# Editing a nanobody against a DUF4232 domain

A surface that mixes oily and charged side chains makes two demands on a binder. Nonpolar groups must be covered by something of matching shape, while any charge taken out of water needs a new partner. The site studied here posed both problems, with hydrophobic strands lying beside loops rich in arginine and acidic residues. It belongs to a DUF4232 domain-containing protein from Streptosporangiales.

Target sequence: MKALIVTGAMLGTIAAATVPAQAAGAQAEAQPVQCTAGRLKAQVGRIDPAAGNRFAPLVLTNVSGRSCWTRGFVGLIMIDAHRDALTTRVRRDGPAGPRVVLAPGGRAVARLHWGAVETGAETSCPAPSGLLVIPPDERAFLDIPFKADRVCDHGLIRVGPLKKG

Starting nanobody (VHH): QVQLVESGGGLVQAGGSLRLSCAASGLTFSTSATGWFRQAPGKEREFVAAISTRGSTYYADSVKGRFTISRDNSKNTQYLQMNSLKPEDTAVYYCAAVQQDPGEDERFNLYWGQGTQVTVSS

Predicted complex (target, then binder):
């Protein structure tokens, strides 16, 4: 005595169509452009005294909507209260280091170091109220507040390389 | 000897336009950071616009979209096209250039023109 029970549940066989991998997933992300003055805001942070020495961070912020890279050392010109240029000597402190990539809102920091004690026959030192900051490789100006009582050795500022902040 | 000479200032009604020129001698604009600053009566001199050695342009927020900086390297001259002028644009406009001296103790020499008066009446 035969009993054949055929239970057919036809849930439809969906043929797996092989979809070729989308070429969009292979697109290389565009390389960021170099940070220029138009993409940056600058500020000098708190000045830390240490005997006759002064230290401050110079902070560059990417205020554009795109990533950009920077590397090396800024140029500086100190400005007095009358907006006249003060004697400024920039000495690079250490090697340049690698490129720093700044996402939107990202920060790069250079360490500033100067002396506040007269040297040699010096009887007065530059006293800035402003600073023109010249980003690396792009000769342009960022004009910012910078108030210091004295920048001695004829306006010598030692500038560290830009590092990710 | 570096000289920067501005021209093209004057009196204009609000909504009008002016084009300032700055011609240089003793300094080459194509290898210098150059720009424009302005000083209104009783105020500090402020940044207006700059053009980099690579031709990238930068503007103060107060003038962006209204002013255009450009450079003609063959004439060693930079320009500031000022459109949609407002009374608050009234100032003496100064051409500026920065020249870098090479070496371990780098110096950045800042040069100014004598200025040109721009007056915008309402």

Numbering runs sequentially along each chain, without an antibody numbering scheme. All structures were predicted, and every verdict on binding was computed from them rather than measured. Each variant was built on and compared with the template, meaning the best design up to that point.

## E104F and L110D

Both edits fell in the binder's CDR3, where E104 grazed target V90 and R91, and L110 rested against target A85 and L132. For binding to the target, the pair was predicted to be very harmful, and the template stayed unchanged. The variant could not be placed reliably, so its contacts were unknown. A carboxylate beside nonpolar residues is a plausible cost, although E104F may have contributed.

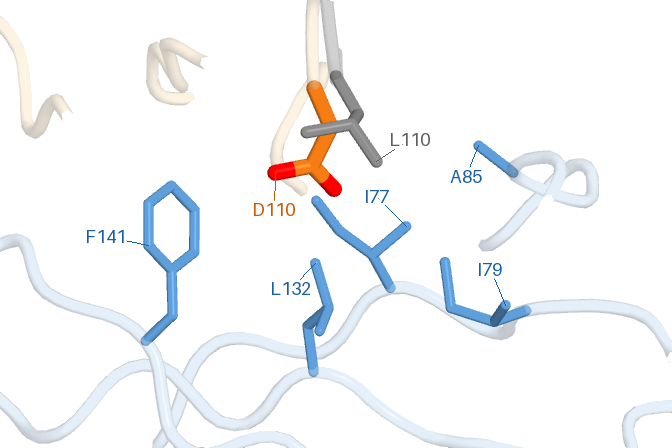
L110D laid onto the template's pose near target I77, A85 and L132, with the old side chain gray, the new one orange and target residues blue. Here and below, any dashes link polar atoms that lie close in one sampled model; a bond that most other predictions lack is treated as absent in the text.

## F108M and L110I

The ring of binder F108 lay over target G75, I77 and I134, and L110 met target A85 and L132. Introduced into the binder, these edits gave a severely compromised predicted affinity and were dropped. No dependable pose emerged. Both replacements were hydrophobic, which suggests that shape mattered too: methionine lacks a flat ring, and isoleucine branches closer to the backbone than leucine.

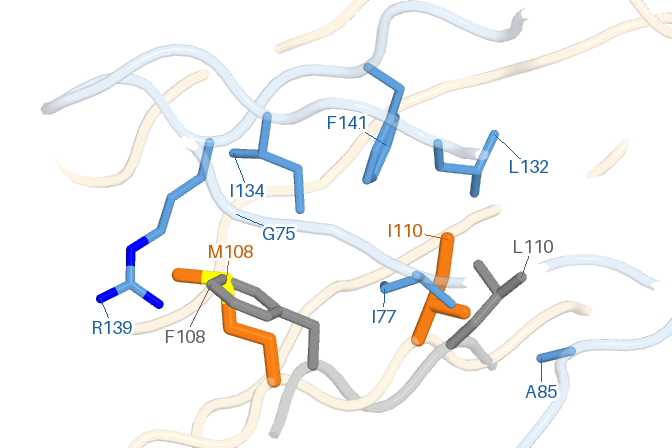
F108M and L110I with target G75, I77, A85, L132 and I134.

## D105E and R107I

In CDR3, D105 formed salt bridges with target R89 and R91, while binder R107 pressed against the like-charged R89. For this pair, the model expected binding to rise, and the variant became the template.

E105 now paired with target R92, I107 only brushed target T88, and binder E106 lost its backbone hydrogen bond to target V90. The longer acid may have suited this arginine-rich stretch, or repulsion present in the starting pose may have eased. Neither edit was tested alone.

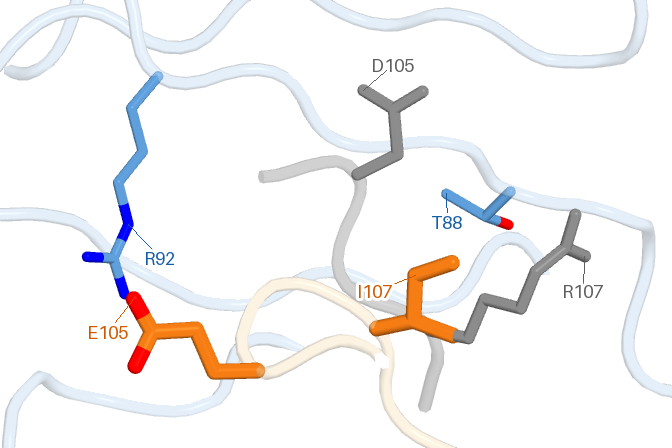
D105E and R107I near target T88 and R92, with the old binder laid onto the new pose.

## E104N and F108L

Binder E104 had no lasting contact in this template, whereas F108 covered target G75, I77, I134 and R139. The modelled effect on binding was very harmful, and neither edit was kept. The model found no convincing arrangement of the complex. Given how little E104 touched, the likelier cause was that leucine, like methionine, could not replace the broad aromatic face.

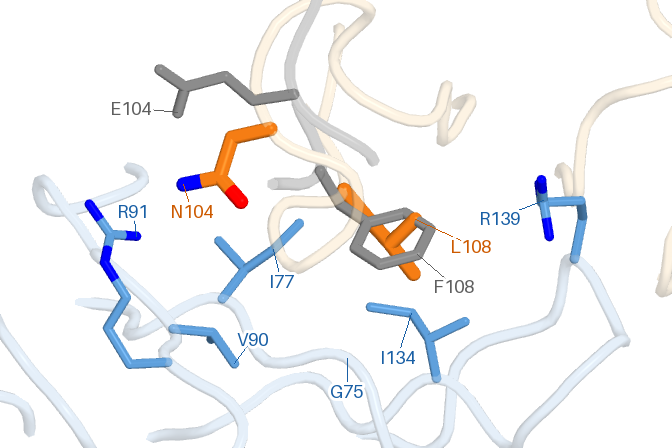
F108L and E104N laid onto the template's pose near target G75, I77, V90, R91 and I134.

## G35K and R54N

G35 in CDR1 lay just within reach of target F141, and R54 in CDR2 hydrogen-bonded to target Q34. Together, the edits left predicted affinity badly compromised and were discarded. The pose was too uncertain to read. Glycine may have left room for the target's ring that a long, charged lysine would crowd, but R54N could not be excluded.

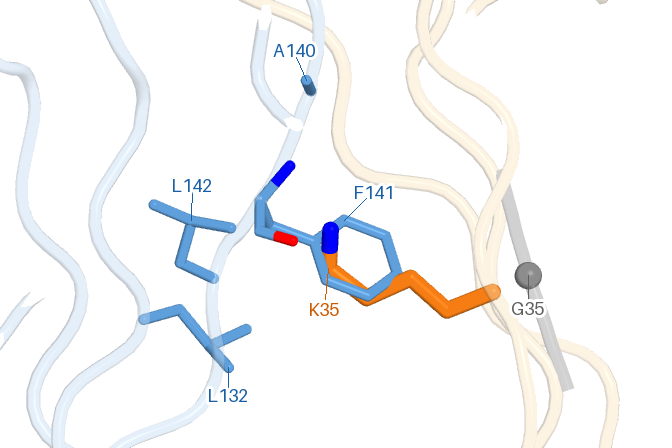
G35K laid onto the template's pose beside target A140, F141 and L142.

## S52A and R54N

Within CDR2, S52 sat against target E138 and hydrogen-bonded to it, while R54 bonded to target Q34. For these edits, the model expected binding to fall steeply, so the template stood.

A52 still touched E138 but had no hydroxyl to offer, and N54 made no lasting contact. Depriving a partly covered carboxylate of its donor could explain the loss, as could reduced contact at position 54.

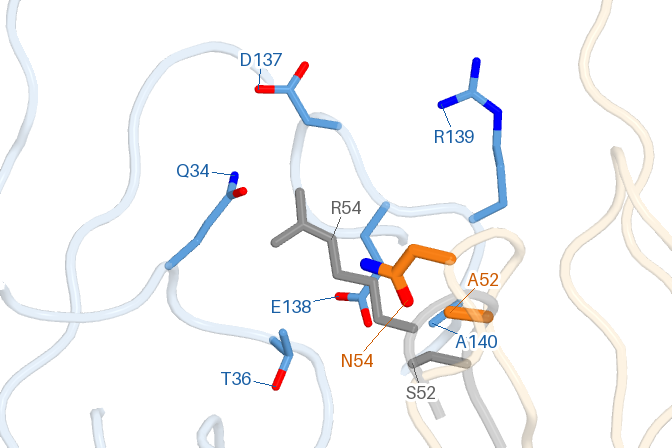
S52A and R54N with target Q34, T36 and E138.

## N109Q and L110P

Binder N109 skimmed target I77, next to the contact between binder L110 and target A85 and L132. For binding, the combination was computed to be very harmful, and it was set aside. No trustworthy pose resulted. Proline shortens the side chain's reach and constrains the backbone, making it the stronger suspect. Every variant that replaced L110 had fared poorly, though always with a second edit present.

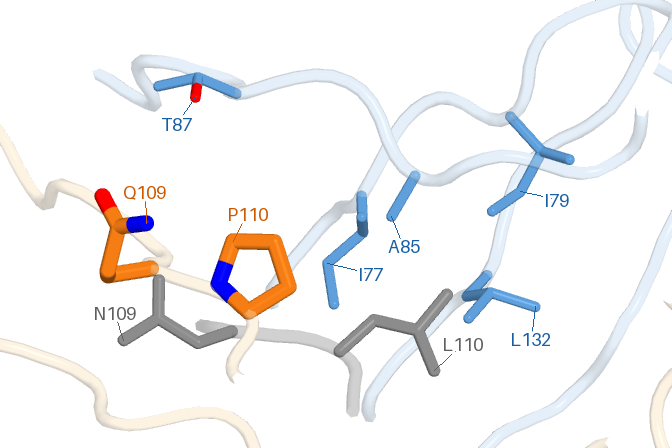
L110P and N109Q near target I77, A85 and L132.

## S52R and S56T

Binder S52 supplied a hydrogen bond to target E138, and S56 lightly touched target T36 and E138. With both edits introduced, predicted affinity was greatly compromised, and the template was retained. The complex had no well-defined pose. Arginine near glutamate looks attractive on paper, but a space fitted to serine probably could not hold it.

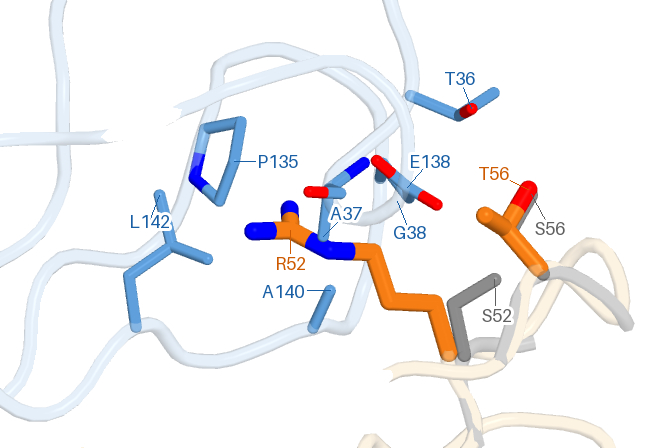
S52R and S56T laid onto the template's pose near target T36, E138 and A140.

## G35L and S52I

Two small binder residues were replaced: G35, at the edge of target F141, and S52, bonded to target E138. The model expected binding to fall sharply, and the variant was abandoned. It could not be docked with confidence. Either larger side chain might have obstructed this target loop, and isoleucine also lacked serine's hydroxyl.

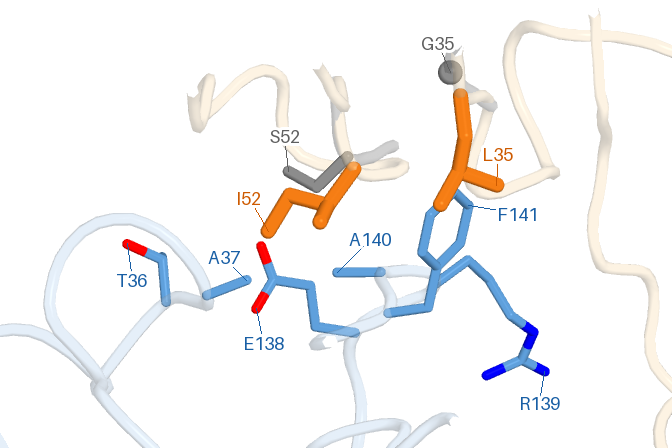
S52I and G35L laid onto the template's pose beside target E138, A140 and F141.

## S32L and R54G

S32 in CDR1 made glancing contact with target R139, while binder R54 reached target Q34. These edits were predicted to be very harmful to binding and were not adopted.

L32 still only grazed R139, and G54 had no lasting partner. Binder S52 lost its hydrogen bond to target E138, and binder T53 its backbone bond to target R139, perhaps because glycine loosened CDR2. Meanwhile binder E105 gained salt bridges to target R89 and R91, and binder E106 regained its backbone bond to target V90. Those CDR3 gains apparently could not offset the CDR2 losses.

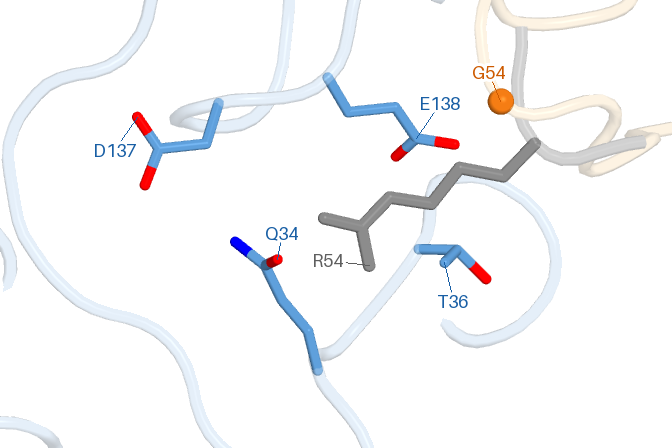
R54G near target Q34, T36 and E138.

## S32G and S56G

Both binder serines were peripheral, with S32 brushing target R139 and S56 brushing target T36 and E138. Introducing the glycines gave a severely compromised modelled affinity, and the template stayed. No reliable pose was obtained. Such faint contacts do not explain so large an effect, though added loop flexibility is one possibility.

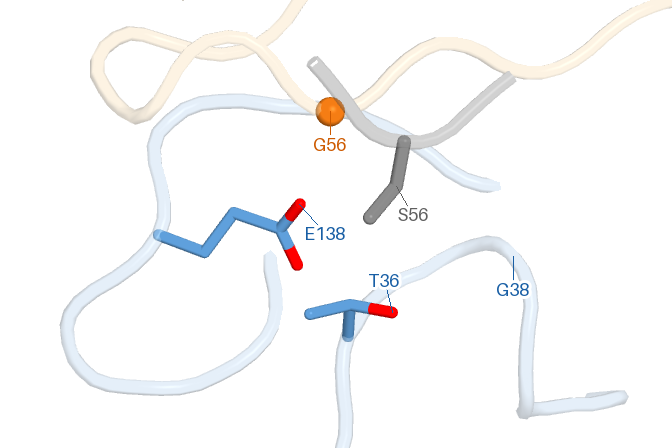
S56G near target T36, G38 and E138.

## T31W and E106Q

T31 in CDR1 lay at the fringe of target R139, and E106 in CDR3 formed a salt bridge with target R92. For this variant, the model expected binding to fall a long way, so it was dropped. Its placement remained unresolved. Glutamine kept the size of glutamate but removed the charge, while tryptophan added considerable bulk, and either could have been responsible.

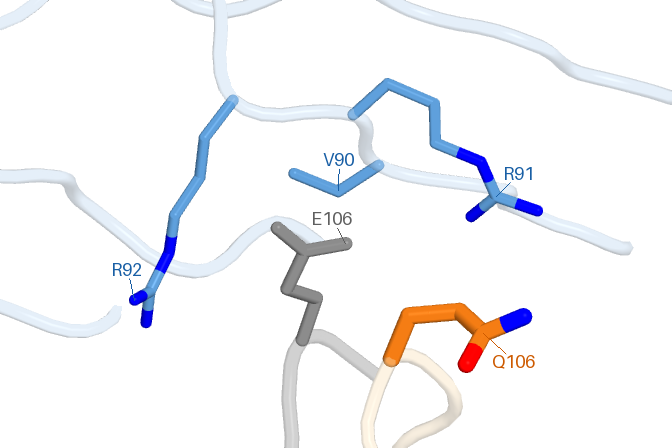
E106Q laid onto the template's pose near target V90, R91 and R92.

## G35E and S56G

Binder G35 bordered target F141, and S56 lightly touched target T36 and E138. For binding to the target, this pair was predicted to be very harmful and was discarded. No credible pose was found. Basic, nonpolar and acidic replacements of G35 had all accompanied large losses, consistent with a shortage of space, although S56G had also appeared in another poor variant.

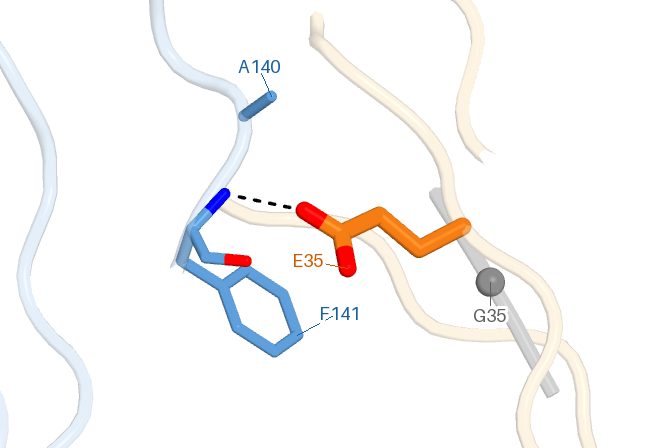
G35E beside target A140 and F141.

## T31D and T53D

Both binder threonines faced target R139. T31 touched it only faintly, whereas T53 lay against it and hydrogen-bonded to its backbone, including through its own main chain. Introduced into the binder, the aspartates gave a greatly improved predicted affinity, and this variant became the template.

D53 preserved the threonine's contacts, and the backbone of D31 gained a hydrogen bond to R139. Negative charge around an arginine probably helped, and aspartate supplied it with little change in size. The two edits' shares could not be separated.

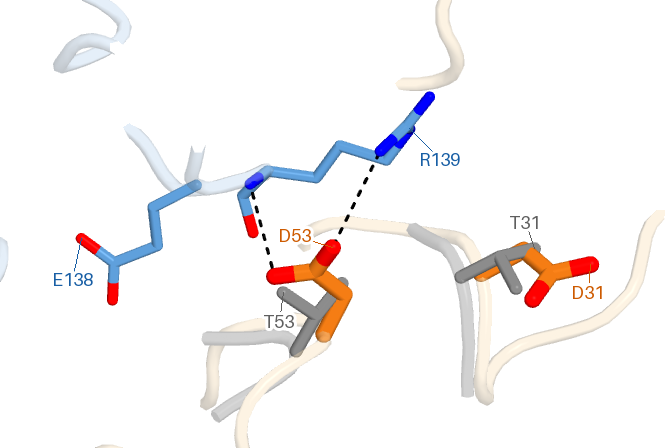
T53D and T31D with target E138 and R139.

## A33L and S52R

A33 in CDR1 nestled against target R139, A140 and F141, while binder S52 touched target A140 and bonded to E138. The model expected binding to fall drastically, and neither edit was carried forward. The binder found no settled position. Crowding was a reasonable explanation, but S52R had already featured in a large loss, so little could be concluded about A33L.

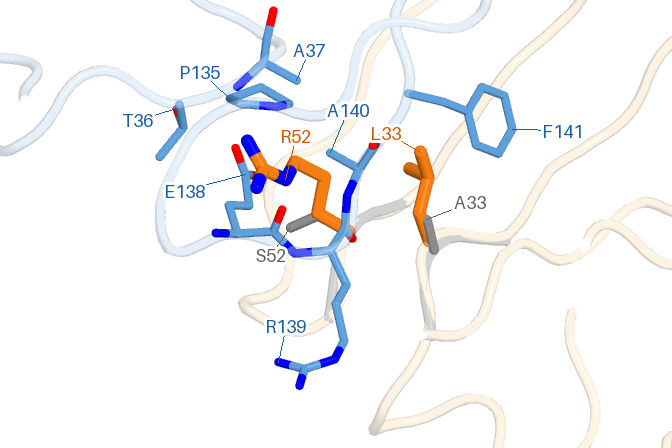
A33L and S52R laid onto the template's pose near target E138, R139, A140 and F141.

## D53T and E106W

Binder D53 held target R139 through close contact and hydrogen bonds to its backbone, and binder E106 was salt-bridged to target R92. The computed effect on binding was very harmful, so the template was kept.

The pose shifted. T53 and W106 still touched their arginines, but without the hydrogen bonds or salt bridge. Binder A33 lost target A140 and F141, and framework F37 lost target D143. Since threonine had made those hydrogen bonds in earlier templates, their loss may have reflected the shift, perhaps driven by removing both charges or adding tryptophan's bulk.

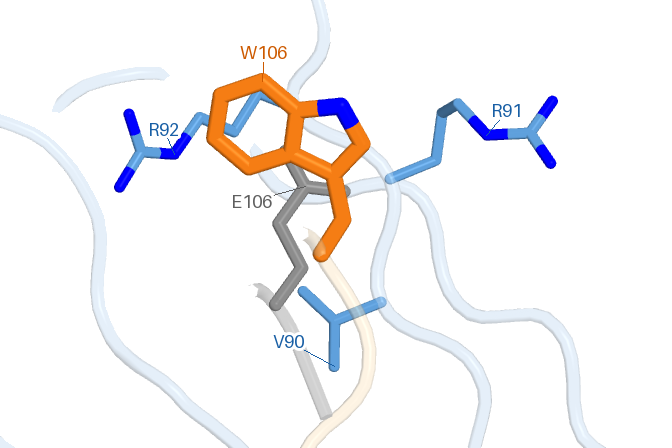
E106W near target V90, R91 and R92.

## R54L and I107R

Binder R54 hydrogen-bonded to target Q34 and leaned on target E138, while binder I107 had no lasting contact. Introduced together, these edits gave an improved predicted affinity, and both were kept.

L54 retained the contact with E138 but gave up the bond to Q34, which was evidently dispensable. Leucine may have supplied coverage that asparagine and glycine had not, while removing positive charge near target R139. The restored R107 had no steady partner, so its earlier repulsion with target R89 was no longer apparent. Neither edit was isolated.

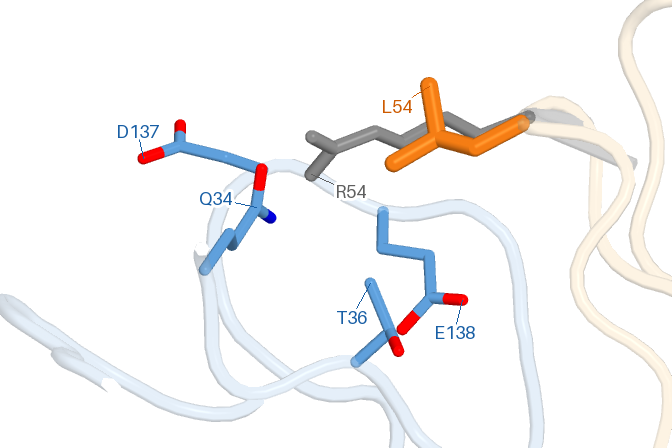
R54L with target Q34, T36 and E138.

## The resulting design

That variant was the best overall, with a confidently modelled interface and far better predicted binding than the start. It carried T31D, T53D, R54L and D105E.

Final sequence: QVQLVESGGGLVQAGGSLRLSCAASGLTFSDSATGWFRQAPGKEREFVAAISDLGSTYYADSVKGRFTISRDNSKNTQYLQMNSLKPEDTAVYYCAAVQQDPGEEERFNLYWGQGTQVTVSS

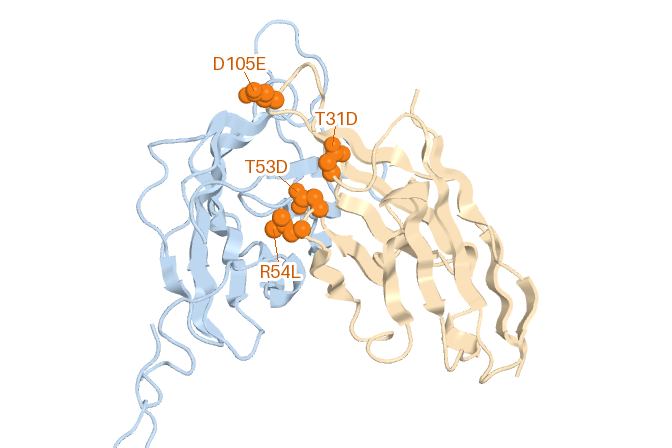
The final complex, with the target pale blue, the binder pale orange and side chains that differ from the start as orange spheres.

## What the predictions favored

The target loop from E138 to F141 lay at the heart of the interface. The predictions favored small binder residues close to it: A33, G35 and a serine at 52 to hydrogen-bond with E138. They also favored aspartates at 31 and 53 near target R139, with which D53 formed a salt bridge in the final model. Binder F37, F47, A50, Y58 and V98 surrounded target F141, while R45 and W112 held target R83, though none of these binder positions was edited.

On the target's hydrophobic face, the preferred residues were an aromatic F108 over G75, I77 and I134, and L110 against A85 and L132. Acids at binder positions 105 and 106 were retained, although their contacts varied and were not prominent in the final model. Position 54 accepted leucine as well as arginine.

Because edits came in pairs, these preferences remained inferences. The predictions argued against added bulk at 33, 35 or 52, new glycines in CDR1 or CDR2, removing the charge at 106, and replacing F108 or L110, even with other hydrophobic residues.